Engineer: The target is a bacterial transcription factor of the ArsR/SmtB family of metalloregulators, possibly just one domain of it.

Target sequence: MDRVVFFKCLADATRLRILNLLLCKGELCVCDLMTATQESQPKISRHLALLRTHQILLDERRGQWVYYRLNPDLPPWAELILAQLKPSQDALSTDDLARLDNTCSVNC

Starting minibinder: SKGHQLFLRLIAAAANAGEEQGYLEHRRDFKLFLKYRDEYPPQVVKIFEEMLEEMDKKFGAKYHNQ

The two are predicted to dock like this:
């Protein structure tokens, strides 16, 4: 993966929030991400499609639901960069997690 | 933290590192981030050091500035 392309994929506030949530939770569906970020389905879906196209995320259909996760085959340098996005370092990421924990079955 | 805020700015800078205008606008963000290198794993710091070296090599002869 080209490093400049990788950073282009990360250079968006909403995509960084999505990546932080997946780093913390492992895998999430579009509904979870909408709840956490308070963003619309079209916006979330567009960002997920971009991240999937560049192989940063993988999707998996489980019944009628599609779950997203970080690609486990990302180069080690890319994994190290993503690891620096720790959820507790950003107030927006903290609020995103709180919303998800309060309203999603992942918390229950 | 100041290092984390600089890291977020550096992501945007690195996104533009492949182009001369991005180098001119963002080279200082790389240097500023590297002042906080102790806050990050050496391997992460090395990634940005290599990117800065590549940009300086590719574009810097024309704009040899600190």
């Amino acid at each position: 993966m080209d490093r400049v392309v990788f950073f282009k994929c990360l250079a968006d506030a909403t995509r960084l929030r999505i990546l932080n949530l997946l780093l913390c939770k492992g895998e999430l569906c579009v509904c979870d991400l909408m709840t956490a970020t308070q963003e619309s389905q079209p916006k979330i879906s567009r960002h997920l499609a971009l991240l999937r196209t560049h192989q940063i995320l993988l999707d998996e259909r489980r019944g009628q639901w599609v779950y997203y996760r970080l690609n486990p085959d990302l180069p080690p340098w890319a994994e190290l960069i993503l690891a620096q996005l720790k959820p507790s370092q950003d107030a927006l990421s903290t609020d995103d997690l709180a919303r998800l924990d309060n309203t999603c079955s992942v918390n229950c | 933290s100041k290092g984390h805020q600089l890291f977020l700015r550096l992501i945007a800078a690195a996104a533009n590192a492949g182009e001369e205008q991005g180098y001119l606008e963002h080279r200082r963000d790389f240097k500023l981030f590297l002042k906080y290198r102790d806050e990050y794993p050496p391997q992460v710091v090395k990634i940005f050091e290599e990117m800065l070296e590549e940009m300086d090599k590719k574009f810097g002869a024309k704009y040899h500035n600190q």

Where is the site?

Analyst: It is mostly helical, joining target residues near the N-terminus, including R3, F7 and K8, with a later stretch containing W77, L80, I81, Q84 and L85. The binder meets it mainly with helices 1 and 3. Both chains have an F7, so I will say whose I mean. All structures and binding effects here, however believable, are computed rather than measured.

Engineer: Each step makes replacements in the template, the best binder so far. What does E54K do in helix 3?

Analyst: It ranks about the same. Binder E54 forms a salt bridge with target R3, whereas lysine finds no lasting partner, and binder Y40 also leaves target Q84. Even reversing the charge is tolerated, which suggests that this bridge contributes little. The starting design remains the template.

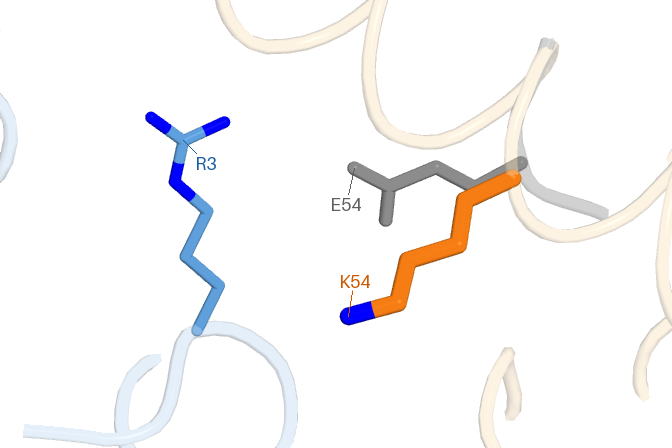
E54K beside target R3, with the old side chain in gray, the new one in orange and target residues in blue. Each close-up shows one of several predicted models, with close polar atoms joined by dashes; the text follows the consensus of the predictions, so the two can differ.

Engineer: What about F7K+G18L, in helix 1 and the following loop?

Analyst: The pair comes out far behind in the prediction, and the binder has no reliable placement. In the template, binder F7 rests against target Q84, and G18 just grazes target V4. Lysine may put a charge where a nonpolar group belongs, or leucine may crowd a loop that needs glycine's flexibility. Their effects cannot be separated.

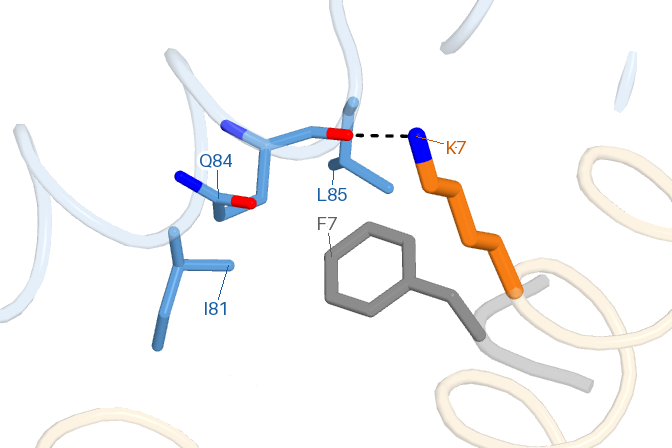
The F7K replacement with target I81, Q84 and L85.

Engineer: And F7L on its own?

Analyst: Predicted affinity is essentially unchanged. Leucine keeps the contact with target Q84 and adds L85, which binder H4 and I11 now reach too. Meanwhile binder I11 leaves target A11, Y40 leaves Q84, and the A15 backbone loses its hydrogen bond to K8. An aromatic ring seems optional here, but the template keeps phenylalanine.

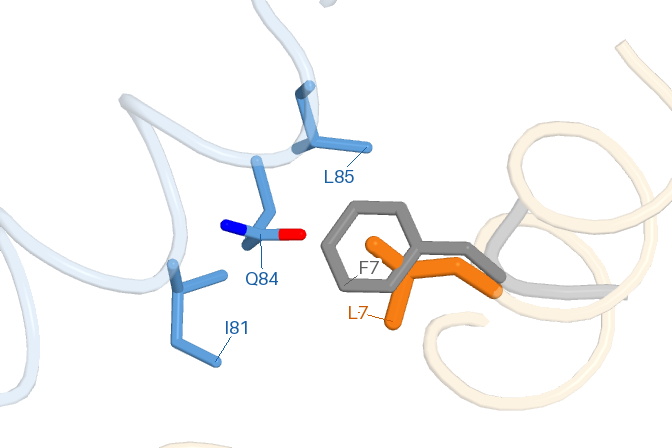
The F7L replacement with target I81, Q84 and L85.

Engineer: How does V44H fare in helix 3?

Analyst: The predicted effect is strongly negative. Binder V44 sits against target L80 and Q84. Histidine keeps those, adds I81 and hydrogen-bonds to the L80 backbone, but binder Y40 and P41 both lose target Q84. A larger, polar ring probably fits poorly in this snug spot and displaces its neighbours.

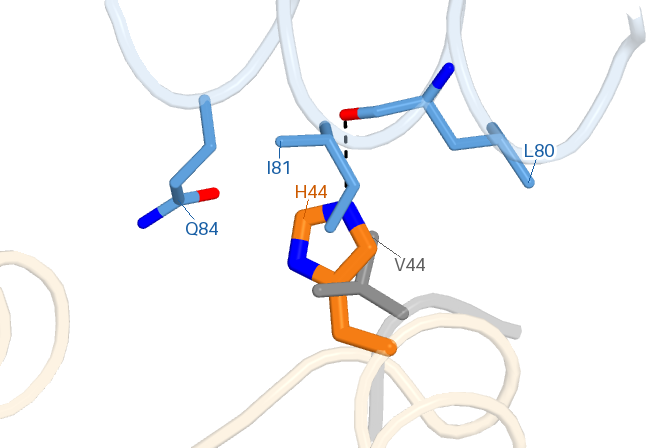
The V44H replacement with target L80, I81 and Q84.

Engineer: What happens with E54F?

Analyst: The ranking hardly moves. The salt bridge to target R3 disappears, and phenylalanine makes no persistent contact in its place. With glutamate, lysine and phenylalanine faring alike, position 54 looks peripheral. The template stays as it is.

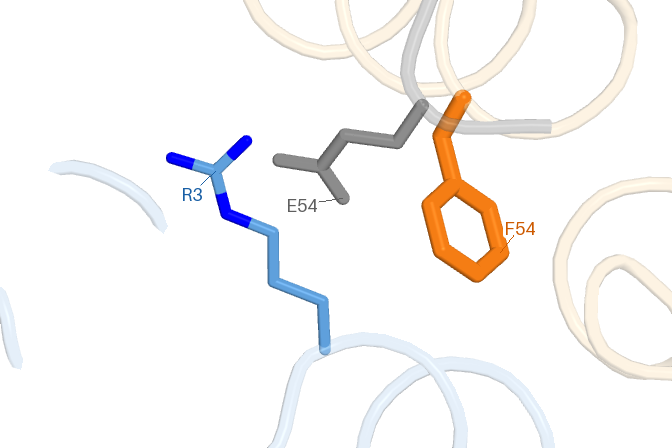
The E54F replacement beside target R3.

Engineer: How about E19S+Y63H, both in loops?

Analyst: This pair comes out ahead in the prediction and becomes the template. Neither position holds a steady contact with the target, before or after. The binder even gives up the hydrogen bond from its A15 backbone to target K8, and Y40's contact with Q84. The contacts therefore don't explain the gain. An effect on the binder's own fold is conceivable, but neither replacement can be credited individually.

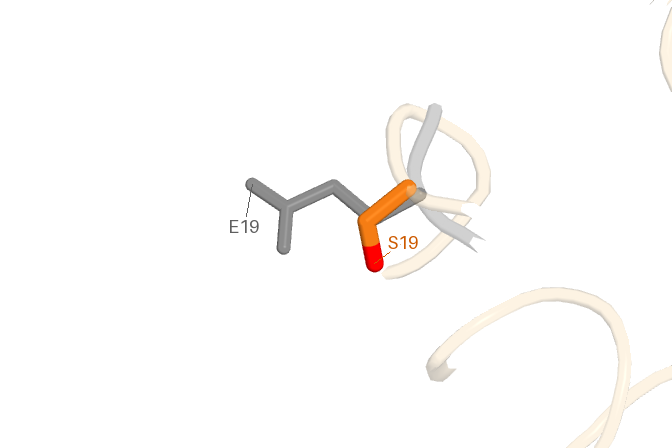
The E19S replacement, with no target residue near enough to be drawn.

Engineer: What does F48M do in helix 3?

Analyst: Predicted affinity decreases. Binder F48 lies against target F7 and I81, while methionine retains only F7. It is still hydrophobic, but a slim, flexible chain probably fills this space less well than a broad, rigid ring.

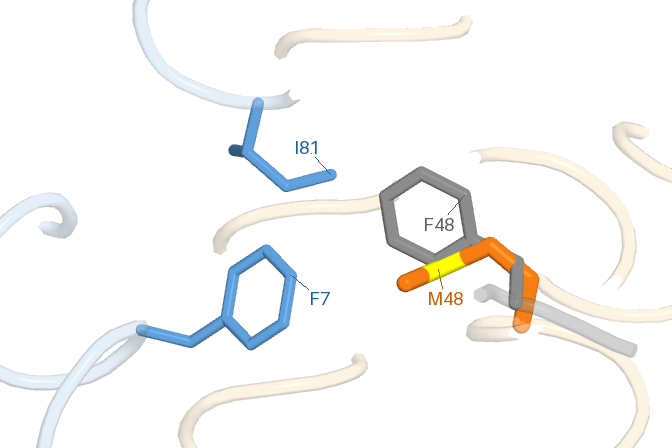
The F48M replacement with target F7 and I81.

Engineer: And F48L?

Analyst: That ranks far worse. Leucine likewise touches target F7 and misses I81. Binder F7 also loses the contact it has with target L85 in this template, although Y40 returns to Q84. Both aliphatic replacements fall short, so the size and flat shape of phenylalanine appear to matter, and F48 stays.

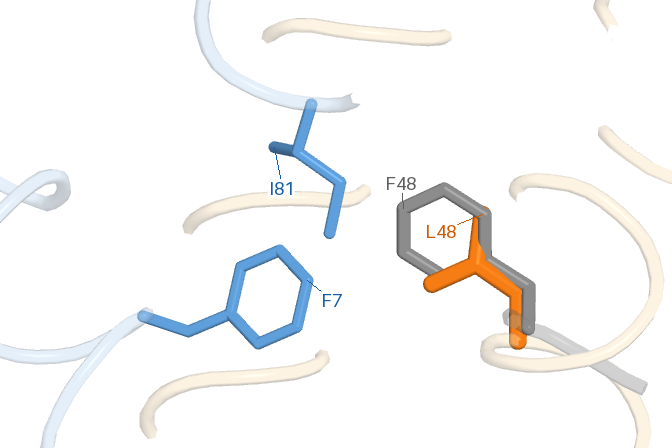
The F48L replacement with target F7 and I81.

Engineer: What about the neighbouring position, with I47M?

Analyst: Its predicted effect is negative. Binder I47 nestles against target W77 and I81. Methionine keeps both and extends to R3 and F7, while binder V44 shifts from target Q84 to I81 and M51 loses R3. Touching more of the target is not necessarily a better fit, and isoleucine's compact, branched shape may suit this patch more closely.

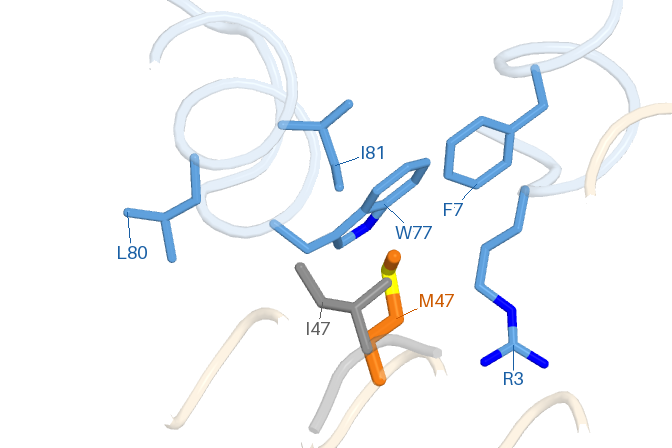
The I47M replacement with target R3, F7, W77, L80 and I81.

Engineer: How does F7W+A15Q do in helix 1?

Analyst: It ranks much worse, with no dependable binding arrangement predicted. In the template, binder F7 lies along target I81, Q84 and L85, and A15 meets target F7 and K8. Both replacements add bulk at the interface, so crowding is a reasonable guess, though either could be responsible.

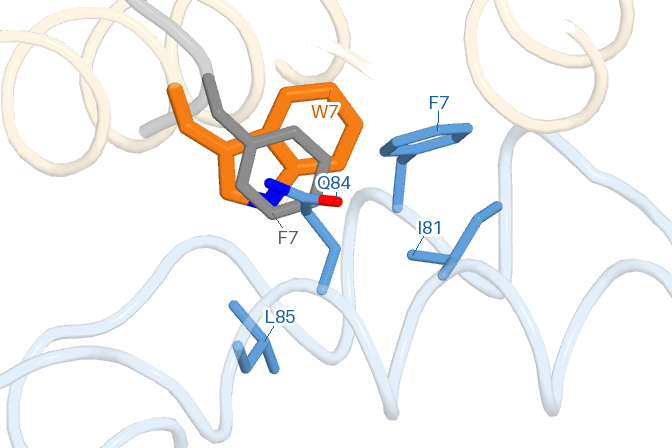
The F7W replacement with target F7, I81, Q84 and L85.

Engineer: And A15V alone?

Analyst: Predicted affinity decreases sharply. Valine touches target F7 and K8 just as alanine does, and the only contact lost is between binder M51 and target R3, which hardly explains so large a drop. Position 15 may have room for little more than a methyl group, which would also fit the step containing A15Q. Valine is less suited to a helix than alanine, too.

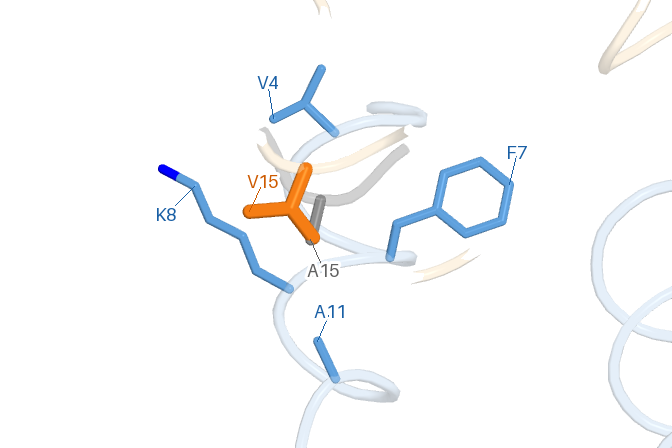
The A15V replacement with target V4, F7, K8 and A11.

Engineer: What comes of A14P+V44I, in helices 1 and 3?

Analyst: The pair comes out behind in the prediction. Proline keeps alanine's contact with target F7, and isoleucine adds I81 to valine's L80 and Q84. Binder Y40 regains target Q84, and helix 1 seems to shift: H4 gains target L85, I11 trades A11 for I81, and A15 loses both F7 and K8. Proline cannot donate a backbone hydrogen bond and may distort the helix, but the extra bulk at 44 could also contribute.

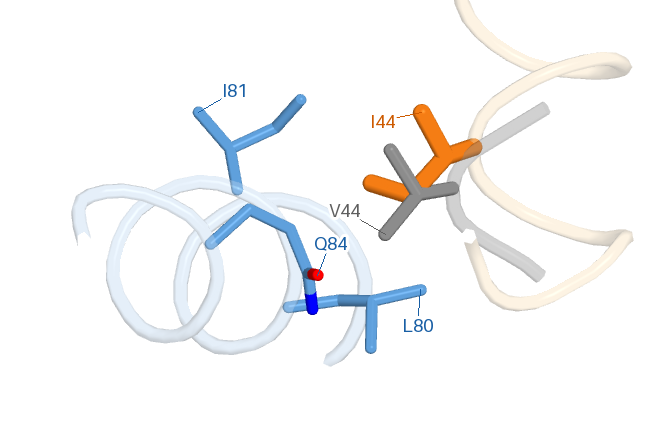
The V44I replacement with target L80, I81 and Q84.

Engineer: What about F7Y+I47E?

Analyst: The predicted effect is large and negative. Tyrosine hydrogen-bonds to the backbone of target I81 and stays on Q84, but loses phenylalanine's packing against I81 and L85. Glutamate abandons target W77 and I81 for a salt bridge with R3. Binder F48 also loses target I81, and I11 loses A11, though Y40 gains Q84 and V44 gains I81. The new polar bonds apparently fail to repay the lost nonpolar packing, but this step cannot apportion the cost.

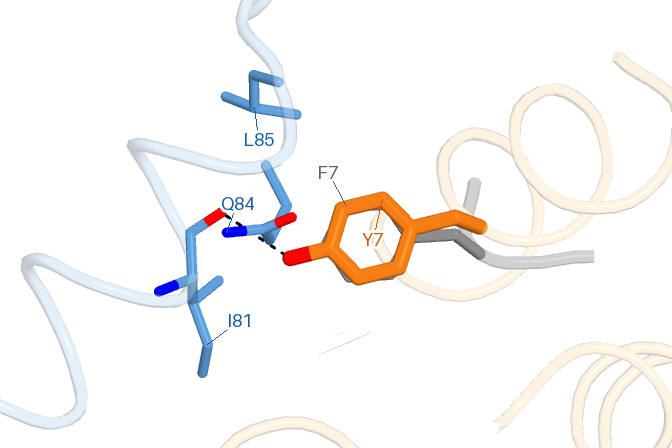
The F7Y replacement with target I81, Q84 and L85.

Engineer: How does H4R+F48L turn out?

Analyst: It comes out far behind in the prediction. Binder H4, early in helix 1, only brushes target Q84 and D90, whereas arginine forms a salt bridge with D90 and a hydrogen bond to the L85 backbone. Leucine at 48 loses target I81 and scarcely reaches F7, and binder I47 loses I81 as V44 picks it up. F48L alone already ranks far worse, so arginine does not rescue it, and its own effect remains unknown.

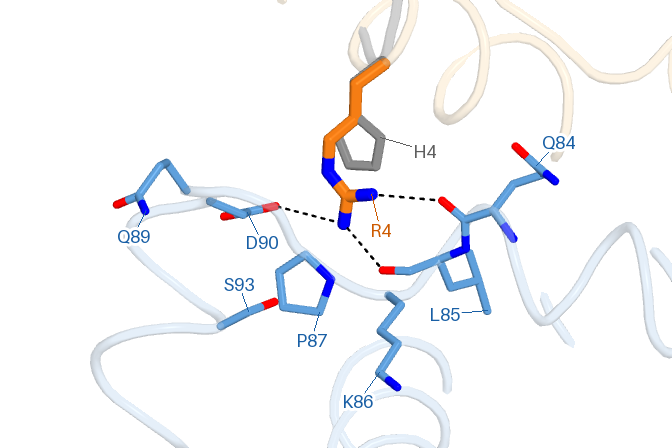
The H4R replacement with nearby target residues, including Q84, L85 and D90.

Engineer: What does I47E do by itself?

Analyst: Predicted affinity decreases greatly. Glutamate pairs with target R3 and still touches W77, but both it and binder F48 lose target I81. Shedding water from a charged group beside hydrophobic residues is costly, probably more than the salt bridge returns. This replacement could be enough to account for the F7Y+I47E result, leaving tyrosine's effect unresolved.

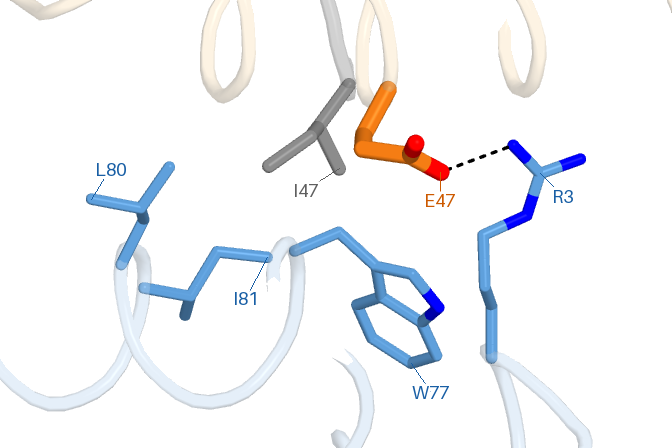
The I47E replacement with target R3, W77, L80 and I81.

Engineer: And G22A, in helix 2?

Analyst: It ranks better and is carried forward, joining E19S+Y63H in the template. Neither glycine nor alanine makes a steady contact with the target. Elsewhere, the binder's A15 backbone regains its hydrogen bond to target K8, Y40 returns to Q84 and P41 reaches L80, although F48 loses I81. Alanine favors a helix more than glycine does, so it may steady the fold that presents the binding face.

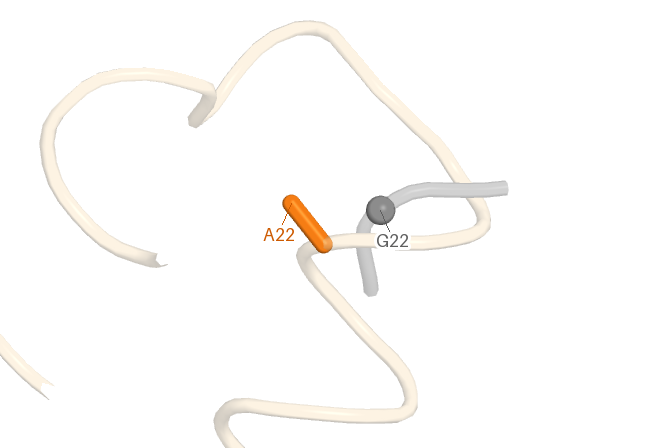
The G22A replacement, with the old binder laid onto the new pose and no target residue near enough to be drawn.

Engineer: What happens with I47W?

Analyst: The design ranks far worse. In this template, binder I47 fits against target F7, W77 and I81, but tryptophan only skims R3 and W77. Binder F48 loses target F7, and the hydrogen bond from binder A15 to target K8 goes. The large ring probably cannot settle into the space. Together with methionine and glutamate, this suggests that position 47 needs both the right shape and a nonpolar surface.

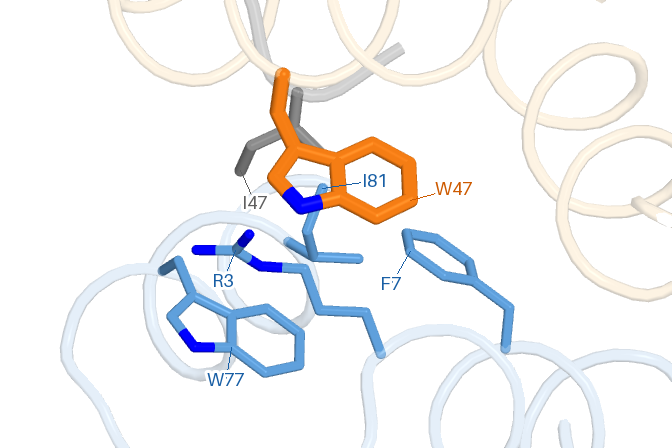
The I47W replacement with target R3, F7, W77 and I81.

Engineer: Which design is best overall?

Analyst: The one carrying E19S+G22A+Y63H. It ranks far better than the start and has a confidently predicted interface, although none of its replacements makes steady contact with the target.

Final sequence: SKGHQLFLRLIAAAANAGSEQAYLEHRRDFKLFLKYRDEYPPQVVKIFEEMLEEMDKKFGAKHHNQ

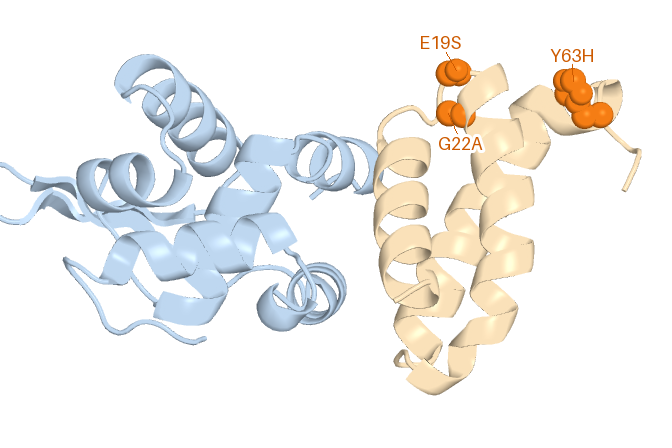
The whole final complex, with the target in pale blue, the binder in pale orange and the side chains that differ from the start as orange spheres.

Engineer: So what does this target want from a binder?

Analyst: The predictions favor a closely fitted, largely nonpolar face. On binder helix 3, that means a compact side chain such as V44 against target L80, I81 and Q84, a branched I47 against target F7, W77 and I81, and an aromatic F48 against target F7. On helix 1, they favor a small A15 beside target F7 and K8, and accept phenylalanine or leucine at position 7, near target Q84 and L85.

Binder I11, A14 and M51 also cover target F7, and E50 pairs with target R3, but no step isolates their contributions. Position 54 tolerates very different side chains.

The predictions disfavor extra bulk at 15 or 47, an aliphatic substitute at 48, and polar groups at 44 or 47, even when these form a new hydrogen bond or salt bridge. They favor preserving that face and refining the binder around it, as with alanine in place of glycine in helix 2.